Biochemist: Which surface of the target, a SPOR domain-containing protein from Desulfovibrio, does this antibody Fv cover?

The target sequence is: MINICGTFHVHIGTFACPKEAQKLASTLVQQGFSASNPAPIHRNGHALWTVRVGSYPNIRQARSVSSSLAEQHPDVRIKPAI

The starting Fv is: VH: QVQLQESGPGLVAPSQSLSITCTVSGFSLTSYGVNWVRQPPGKGLEWLGMITTDGLTSYNSALKSRLSISKDNSKSQVFLKMNSLHTDDTARYYCARPGAYSREYWGQGTTLTVSS VL: DIVLTQSPASLSASVGETVTITCRASGNIKNNLAWYQQKQGKSPQLLVYYASKLRDGVPSRFSGSGSGTQYSLKINSLQPEDFGSYYCQHFISQPRTFGGGTKLEIK

Computed backbone of the complex, before any changes:
């Protein structure tokens, strides 16, 4: 058995407006986080944009980041990177 | 006006420890994180680590056991510490303020020579 | 760790020529790539972020492109001030890493 711990992302939120998503991603970069360019997803025929930071090599690092962001962003979630 | 300035010991013997201070002005360490990068003479850039506004750190994987980054927001200072120095640690050390849409700023760097 | 491989390592060109520098990533970095310029004796300067977005004040003769694992910086109509070293850096994951650099020299 190999414990392949994939990398982890910390998802901040999902937005209908791409400009809001881009603004948040920029703020996270300024704060020192590795925020990706917001990614489009499609749900129920609508385009949405996700804001996330990462990736991190283990769940412990992702939890530290999530805890740091939780006050400003109470909906943060840790997700496995694909 | 945004400025970052590195200061350090210049010359250090092998096996000793390094402490470099990045003093910032024109912005608050509660609003921006800081990256550390070094460049050995005649060679490329090597990312060392970073500290977020909330004090979270991450480090270069190869150097992680020897590095520590901390800050004092009230003094507008960020500290880079490195233990167990080798001659390979001879480099110019930079601190930088990150930005995506806002401008990224770098200090002019300070040279560390590790030599007996 | 993501490894970035830049090519060429060095390049000689004349003022007015167009050059292209490439950066290949060991894994998909989803446009989380920056380009830096470093003139001799100076600190690095950010030119491009998110693969293709020019930082304000960067001349339009610079352009970034690419996706996935393959990225390029193109400099049209080289000027004397463009000579120096160029580095790519990814920020898709920790740790961040730089490419090995490209020295652009005047012929």
């Amino acid at each position: 058995m190999i414990n392949i711990c994939g990398t982890f992302h910390v998802h901040i939120g999902t937005f209908a407006c791409p400009k809001e998503a881009q603004k948040l991603a920029s703020t996270l970069v300024q704060q020192g986080f590795s925020a990706s360019n917001p990614a489009p997803i499609h749900r129920n025929g609508h385009a949405l944009w996700t804001v996330r930071v990462g990736s991190y090599p283990n769940i412990r690092q992702a939890r530290s980041v999530s805890s740091s962001l939780a006050e400003q962003h109470p909906d943060v979630r840790i997700k496995p990177a694909i | 006006q945004v400025q970052l300035q590195e200061s350090g010991p210049g010359l250090v013997a092998p096996s000793q420890s390094l402490s470099i201070t990045c003093t910032v002005s024109g912005f608050s360490l509660t609003s921006y994180g800081v990256n550390w990068v070094r460049q050995p003479p005649g060679k490329g850039l090597e990312w060392l680590g970073m500290i977020t506004t909330d004090g979270l750190t991450s480090y270069n994987s190869a150097l992680k056991s020897r590095l520590s980054i901390s800050k004092d927001n009230s003094k507008s200072q960020v500290f880079l510490k490195m233990n167990s120095l080798h001659t390979d640690d001879t480099a110019r050390y930079y601190c930088a303020r990150p930005g995506a849409y806002s401008r990224e700023y770098w200090g002019q760097g300070t040279t560390l020579t590790v030599s007996s | 760790d993501i490894v970035l491989t830049q090519s060429p390592a060095s390049l000689s060109a004349s003022v007015g020529e167009t050059v292209t520098i490439t950066c290949r990533a060991s894994g998909n970095i989803k446009n989380n790539l920056a380009w830096y310029q470093q003139k001799q004796g100076k600190s690095p300067q950010l030119l491009v972020y998110y693969a293709s977005k020019l930082r304000d004040g960067v001349p339009s003769r610079f352009s970034g492109s690419g996706s996935g694992t393959q990225y390029s910086l193109k400099i049209n109509s080289l000027q004397p001030e463009d000579f120096g070293s160029y580095y790519c850096q990814h920020f898709i994951s920790q740790p961040r890493t730089f490419g090995g650099g490209t020295k652009l020299e005047i012929k």

Structural biologist: Numbering sequentially along each chain, the heavy chain covers the target's helix from S26 to Q31, the turn after it, and a second helix around S68. The light chain lies along the target's loops at S34 to N37 and S55 to Y56. The structures and binding outcomes here are all predictions, with no measured affinities behind them.

Biochemist: Light-chain N32, in CDR-L1, rests against target S36. Could N32->Y boost binding?

Structural biologist: No, it is predicted to reduce binding, so the starting design remains the baseline. The mutant has no reliable pose, so I can only suggest that a ring suits this spot less well than a small amide.

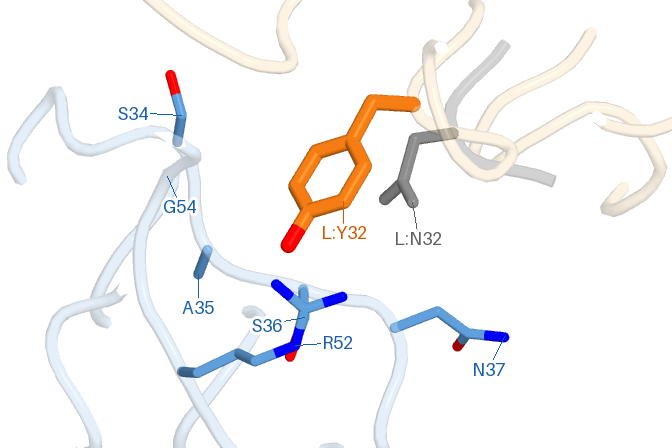
Light-chain N32->Y near target S36 and N37, with the old side chain gray, the new one orange and target residues blue. Only one of the repeated predictions is pictured each time, with dashes for its possible hydrogen bonds; the text follows the consensus of the predictions, so the two can differ.

Biochemist: Heavy-chain D54, in CDR-H2, hydrogen-bonds to target S68. Is the effect of D54->K positive, negative or null?

Structural biologist: Positive in the prediction, and this mutant becomes the baseline. Lysine lies against S68 without the hydrogen bond. Perhaps that bond does not repay the cost of pulling a carboxylate away from water.

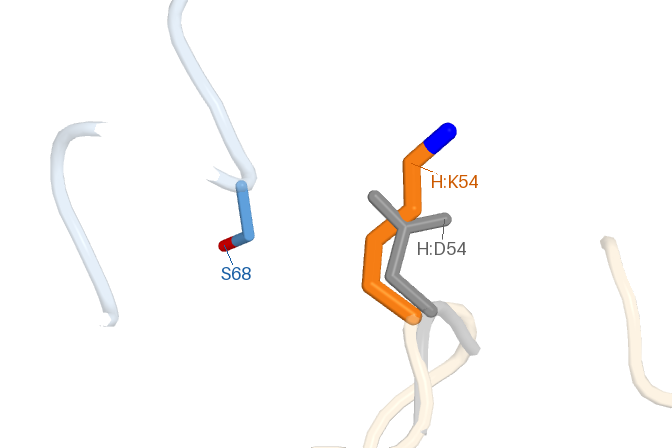
Heavy-chain D54->K beside target S68.

Biochemist: With heavy-chain K54 now touching target S68, does the K54->P mutant lose affinity?

Structural biologist: No, it gains predicted affinity, and we carry it forward. Proline keeps the S68 contact and also reaches target F33. A compact nonpolar ring suits an aromatic neighbour, and it may stiffen the loop too. Positive charge appears unnecessary here.

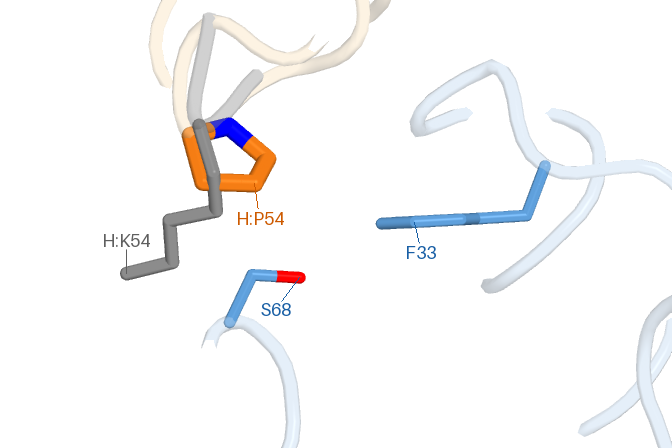
Heavy-chain K54->P with target F33 and S68.

Biochemist: Next door, heavy-chain T53 sits against target Q31, and their backbones share a hydrogen bond. What is the net effect of T53->V?

Structural biologist: Essentially none is predicted, so the baseline keeps threonine. Valine preserves both contacts. It has nearly the same shape, which suggests that the hydroxyl contributes little.

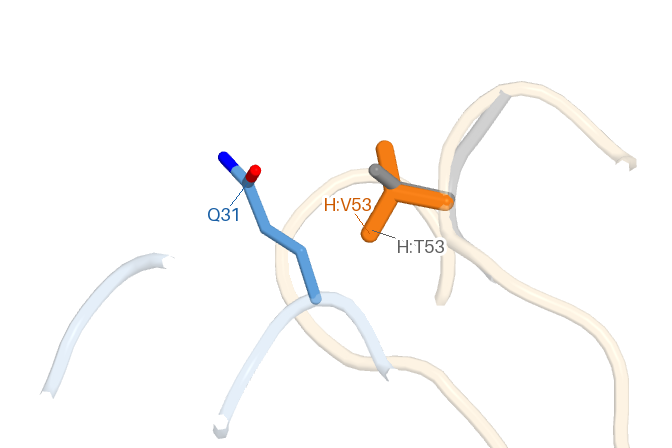
Heavy-chain T53->V beside target Q31.

Biochemist: Heavy-chain G33, in CDR-H1, makes a backbone hydrogen bond with the backbone of target Q30. Could G33->T strengthen binding?

Structural biologist: No, predicted binding falls sharply. No dependable pose emerges, but glycine lets backbones approach closely, and a branched side chain plausibly obstructs that approach.

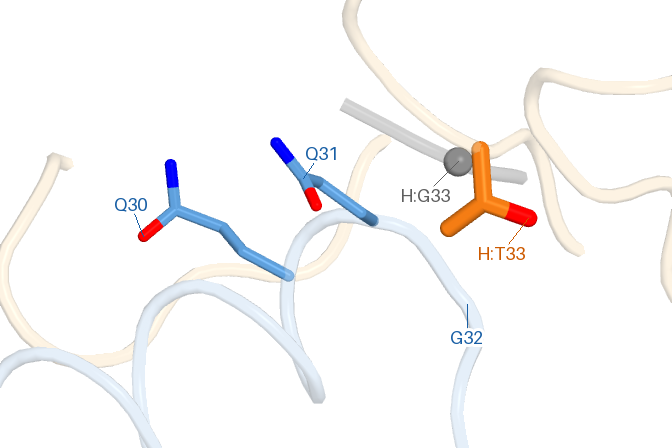
Heavy-chain G33->T near target Q30, Q31 and G32.

Biochemist: Light-chain N32 still touches target S36. On the present baseline, is N32->Y positive, negative or null?

Structural biologist: Negative, by prediction, so asparagine stays. This time there is a pose: tyrosine meets target A35 and S36 and hydrogen-bonds to the S36 backbone. Light-chain F91 gains a backbone bond to target S34, while light-chain Q94 loses its bond to that residue. The ring may shift the light chain unfavorably, though these contacts alone don't explain the loss.

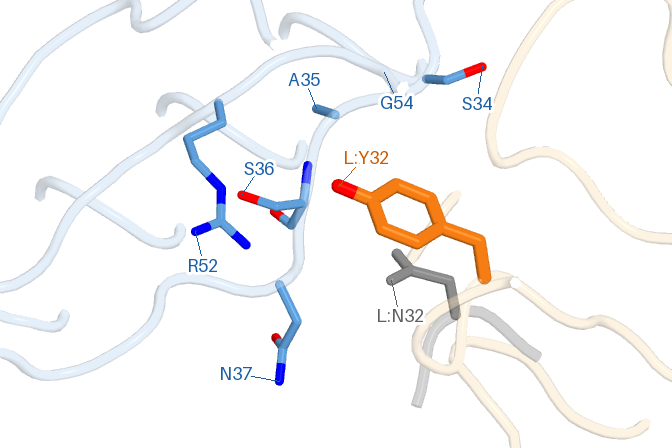
Light-chain N32->Y alongside target S34, A35 and S36.

Biochemist: Heavy-chain P98, in CDR-H3, leans on target Q30. Does the P98->Q mutant lose affinity?

Structural biologist: No, computed affinity is about the same, and proline stays. Glutamine still touches Q30, which gains hydrogen bonds from heavy-chain R103 and the heavy-chain S31 backbone. Meanwhile, light-chain N32 leaves target S36, and light-chain Q94 loses its bond to target S34. The gains and losses may cancel.

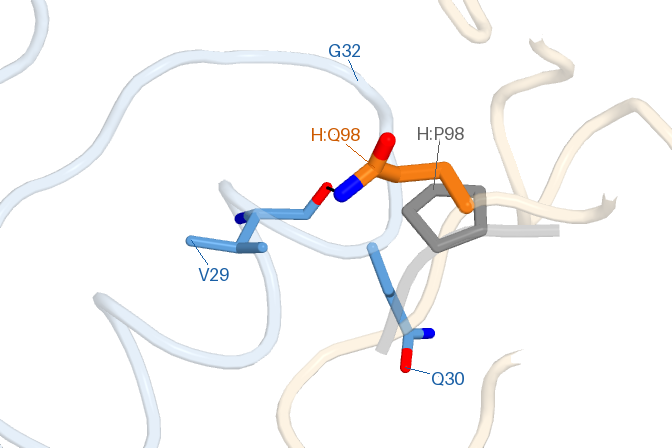
Heavy-chain P98->Q near target V29 and Q30.

Biochemist: Take that bond between light-chain Q94, in CDR-L3, and target S34. What is the net effect of Q94->V?

Structural biologist: No real change in predicted binding, so the baseline stands. Valine cannot make the side-chain bond, but it pairs backbone to backbone with target S55 and lies against target Y56. Those contacts probably compensate.

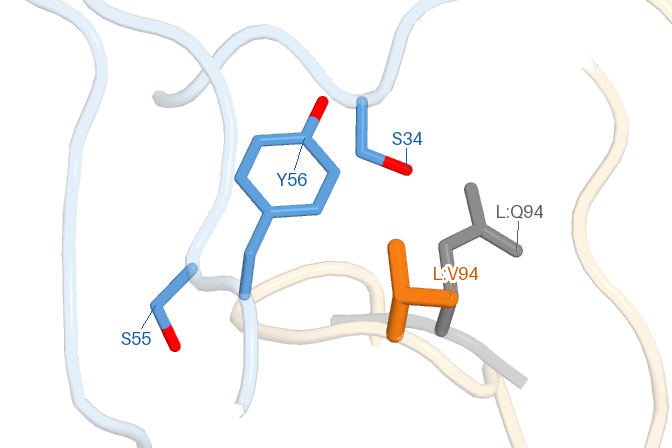
Light-chain Q94->V with target S34, S55 and Y56.

Biochemist: Light-chain Y50, in CDR-L2, hydrogen-bonds to the backbone of target A35 and covers S36 and N37. Could Y50->K boost binding?

Structural biologist: No, binding is expected to weaken. Lysine keeps only the N37 contact, and a new bond from light-chain R96 to the target G32 backbone does not make up the difference. A thin, flexible side chain probably covers this loop less well than a flat ring.

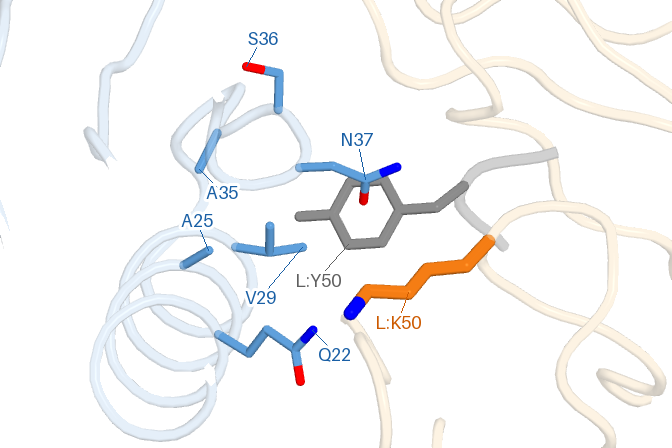
Light-chain Y50->K beside target A35, S36 and N37.

Biochemist: Heavy-chain T52, in CDR-H2, nestles against target G32 and F33. Is T52->R positive, negative or null?

Structural biologist: Strongly negative in the prediction, and it is dropped. The mutant cannot be placed with confidence. My inference is that a long, charged side chain has no room where threonine fits against the turn.

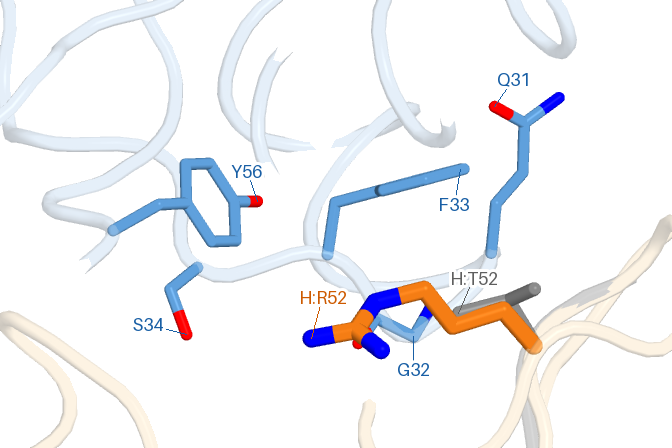
Heavy-chain T52->R, laid onto the baseline's pose, near target G32, F33 and S34.

Biochemist: Back at heavy-chain T53, with its packing and backbone bond to target Q31, does the T53->E mutant lose affinity?

Structural biologist: Yes, a great deal of predicted affinity is lost. Yet glutamate keeps both contacts, and only heavy-chain P98 slips off target Q30, which hardly explains so large a drop. Since valine is tolerated, the position may need a compact, uncharged residue.

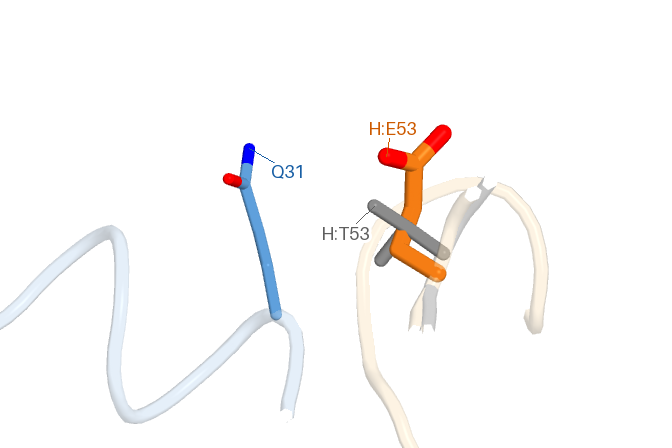
Heavy-chain T53->E beside target Q31.

Biochemist: Light-chain S93, in CDR-L3, only grazes target S34, G54 and S55. What is the net effect of S93->N?

Structural biologist: A net gain in predicted binding, making this the baseline. Asparagine hydrogen-bonds to the S55 backbone and rests on target Y56. Light-chain I92 now packs against S55, light-chain F91 gains a backbone bond to S34, and light-chain K30 is no longer close to the like-charged target R52. The longer amide probably bridges a gap that serine leaves, settling the whole loop.

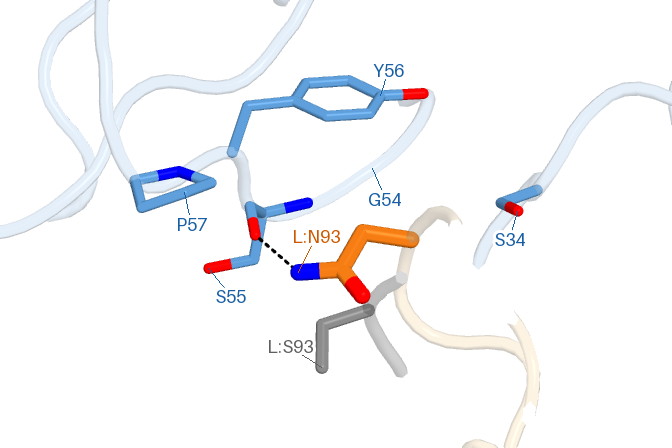
Light-chain S93->N with target S34, S55 and Y56.

Biochemist: Its neighbour, light-chain I92, has that packing and a backbone-to-backbone bond with target S55. Could I92->F improve binding?

Structural biologist: No, modelled binding declines, so isoleucine stays. Phenylalanine only skims the surface. Light-chain N93 loses its hold on target S55 and Y56, light-chain R96 loses a bond to target S34, and light-chain K30 again approaches target R52. Heavy-chain A100 picks up target S26, but the ring seems to unseat CDR-L3.

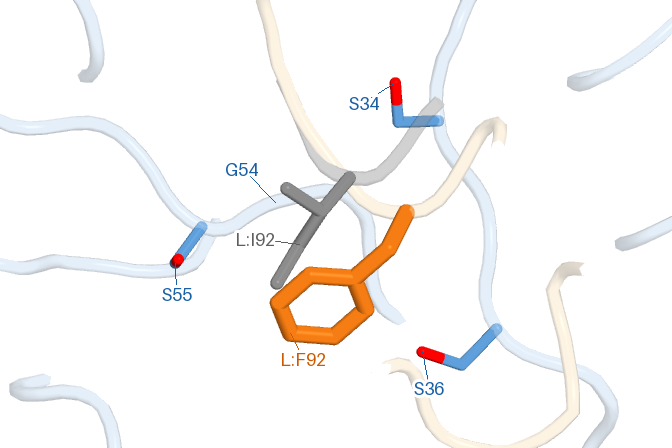
Light-chain I92->F near target S34, S36, G54 and S55.

Biochemist: Return to light-chain Y50, bonded to the target A35 backbone and lying over S36 and N37. Is Y50->T positive, negative or null?

Structural biologist: Negative, with a large predicted loss. Threonine touches only N37. Light-chain N32 gains a bond to the N37 backbone and heavy-chain A100 meets target S26, but heavy-chain Y101 loses its bond to N37, light-chain I92 its bond to target S55, and heavy-chain L56 its contact with target S68. Light-chain K30 also nears target R52. Such scattered changes suggest that the tyrosine helps position the whole Fv.

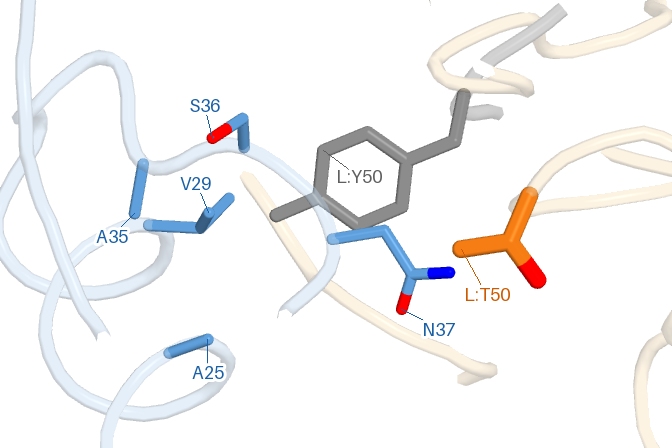
Light-chain Y50->T beside target A35, S36 and N37.

Biochemist: Light-chain F91, in CDR-L3, bonds to target S34 through its backbone. Does the F91->L mutant lose affinity?

Structural biologist: No, predicted affinity is roughly preserved, and the baseline is unchanged. Leucine keeps the bond, although heavy-chain A100 loses contact with target V29. Because the bond uses the main chain, another sizeable hydrophobic residue can apparently serve.

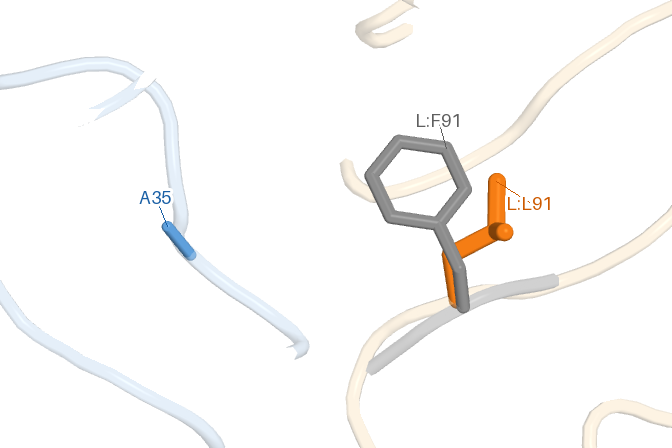
Light-chain F91->L near target A35.

Biochemist: Heavy-chain Y32, in CDR-H1, lies against target Q30. What is the net effect of Y32->P?

Structural biologist: A large net loss in computed binding, so tyrosine stays. Proline scarcely reaches Q30, and heavy-chain P98 loses its contact there too. Besides removing the aromatic surface, proline may distort the backbone next to heavy-chain G33.

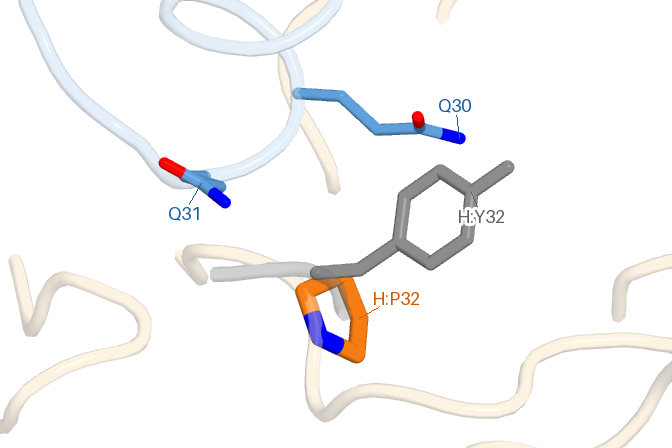
Heavy-chain Y32->P near target Q30 and Q31.

Biochemist: Light-chain Y50 still spans target A35 to N37. Could Y50->K boost binding now that the baseline carries light-chain N93?

Structural biologist: No, predicted binding drops here as well. Lysine does bond to the A35 backbone this time, but it packs against neither S36 nor N37. Heavy-chain P98 leaves target Q30, and the bonds from heavy-chain Y101 to N37 and light-chain I92 to target S55 disappear. The A35 bond alone seems insufficient without the ring.

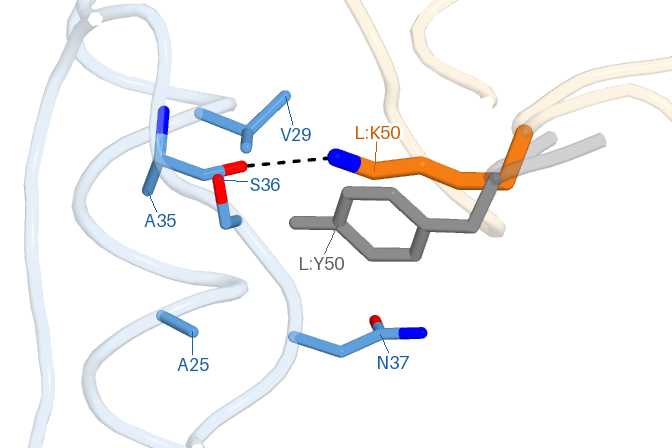
Light-chain Y50->K with target A35, S36 and N37.

Biochemist: Which design comes out best overall?

Structural biologist: The one with heavy-chain D54->P, reached through lysine, and light-chain S93->N. It is predicted to bind far better than the starting Fv, and its interface is modelled with confidence.

Its sequence is: VH: QVQLQESGPGLVAPSQSLSITCTVSGFSLTSYGVNWVRQPPGKGLEWLGMITTPGLTSYNSALKSRLSISKDNSKSQVFLKMNSLHTDDTARYYCARPGAYSREYWGQGTTLTVSS VL: DIVLTQSPASLSASVGETVTITCRASGNIKNNLAWYQQKQGKSPQLLVYYASKLRDGVPSRFSGSGSGTQYSLKINSLQPEDFGSYYCQHFINQPRTFGGGTKLEIK

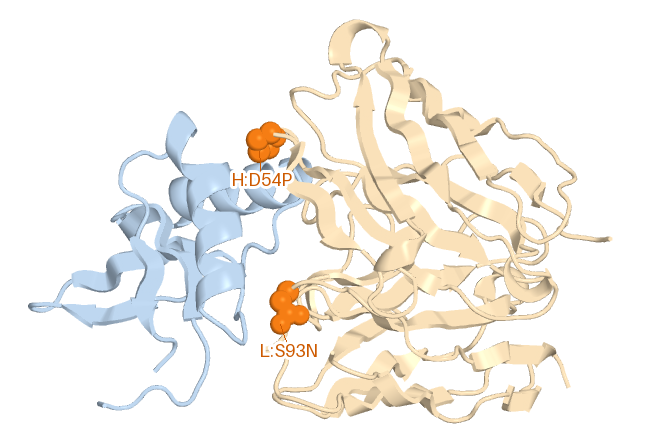
The whole final complex, with the target pale blue, the binder pale orange and the side chains that differ from the start as orange spheres.

Biochemist: So what does this target want from a binder?

Structural biologist: Around target Q30 to F33, the predictions favor a close fit: heavy-chain Y32 against Q30, glycine at heavy-chain 33, and compact, uncharged residues at heavy-chain 52 and 53. At heavy-chain 54 they favor proline, touching target F33 and S68. On the light chain, they favor the Y50 ring over target A35 to N37, with I92 and N93 holding target S55 and Y56. There is some freedom at heavy-chain 98 and light-chain 91 and 94.

They argue against threonine at heavy-chain 33, proline at heavy-chain 32, long charged residues at heavy-chain 52 or 53, aromatic rings at light-chain 32 or 92, and giving up light-chain Y50. Overall, they favor side chains that fill gaps while leaving the backbone hydrogen bonds undisturbed.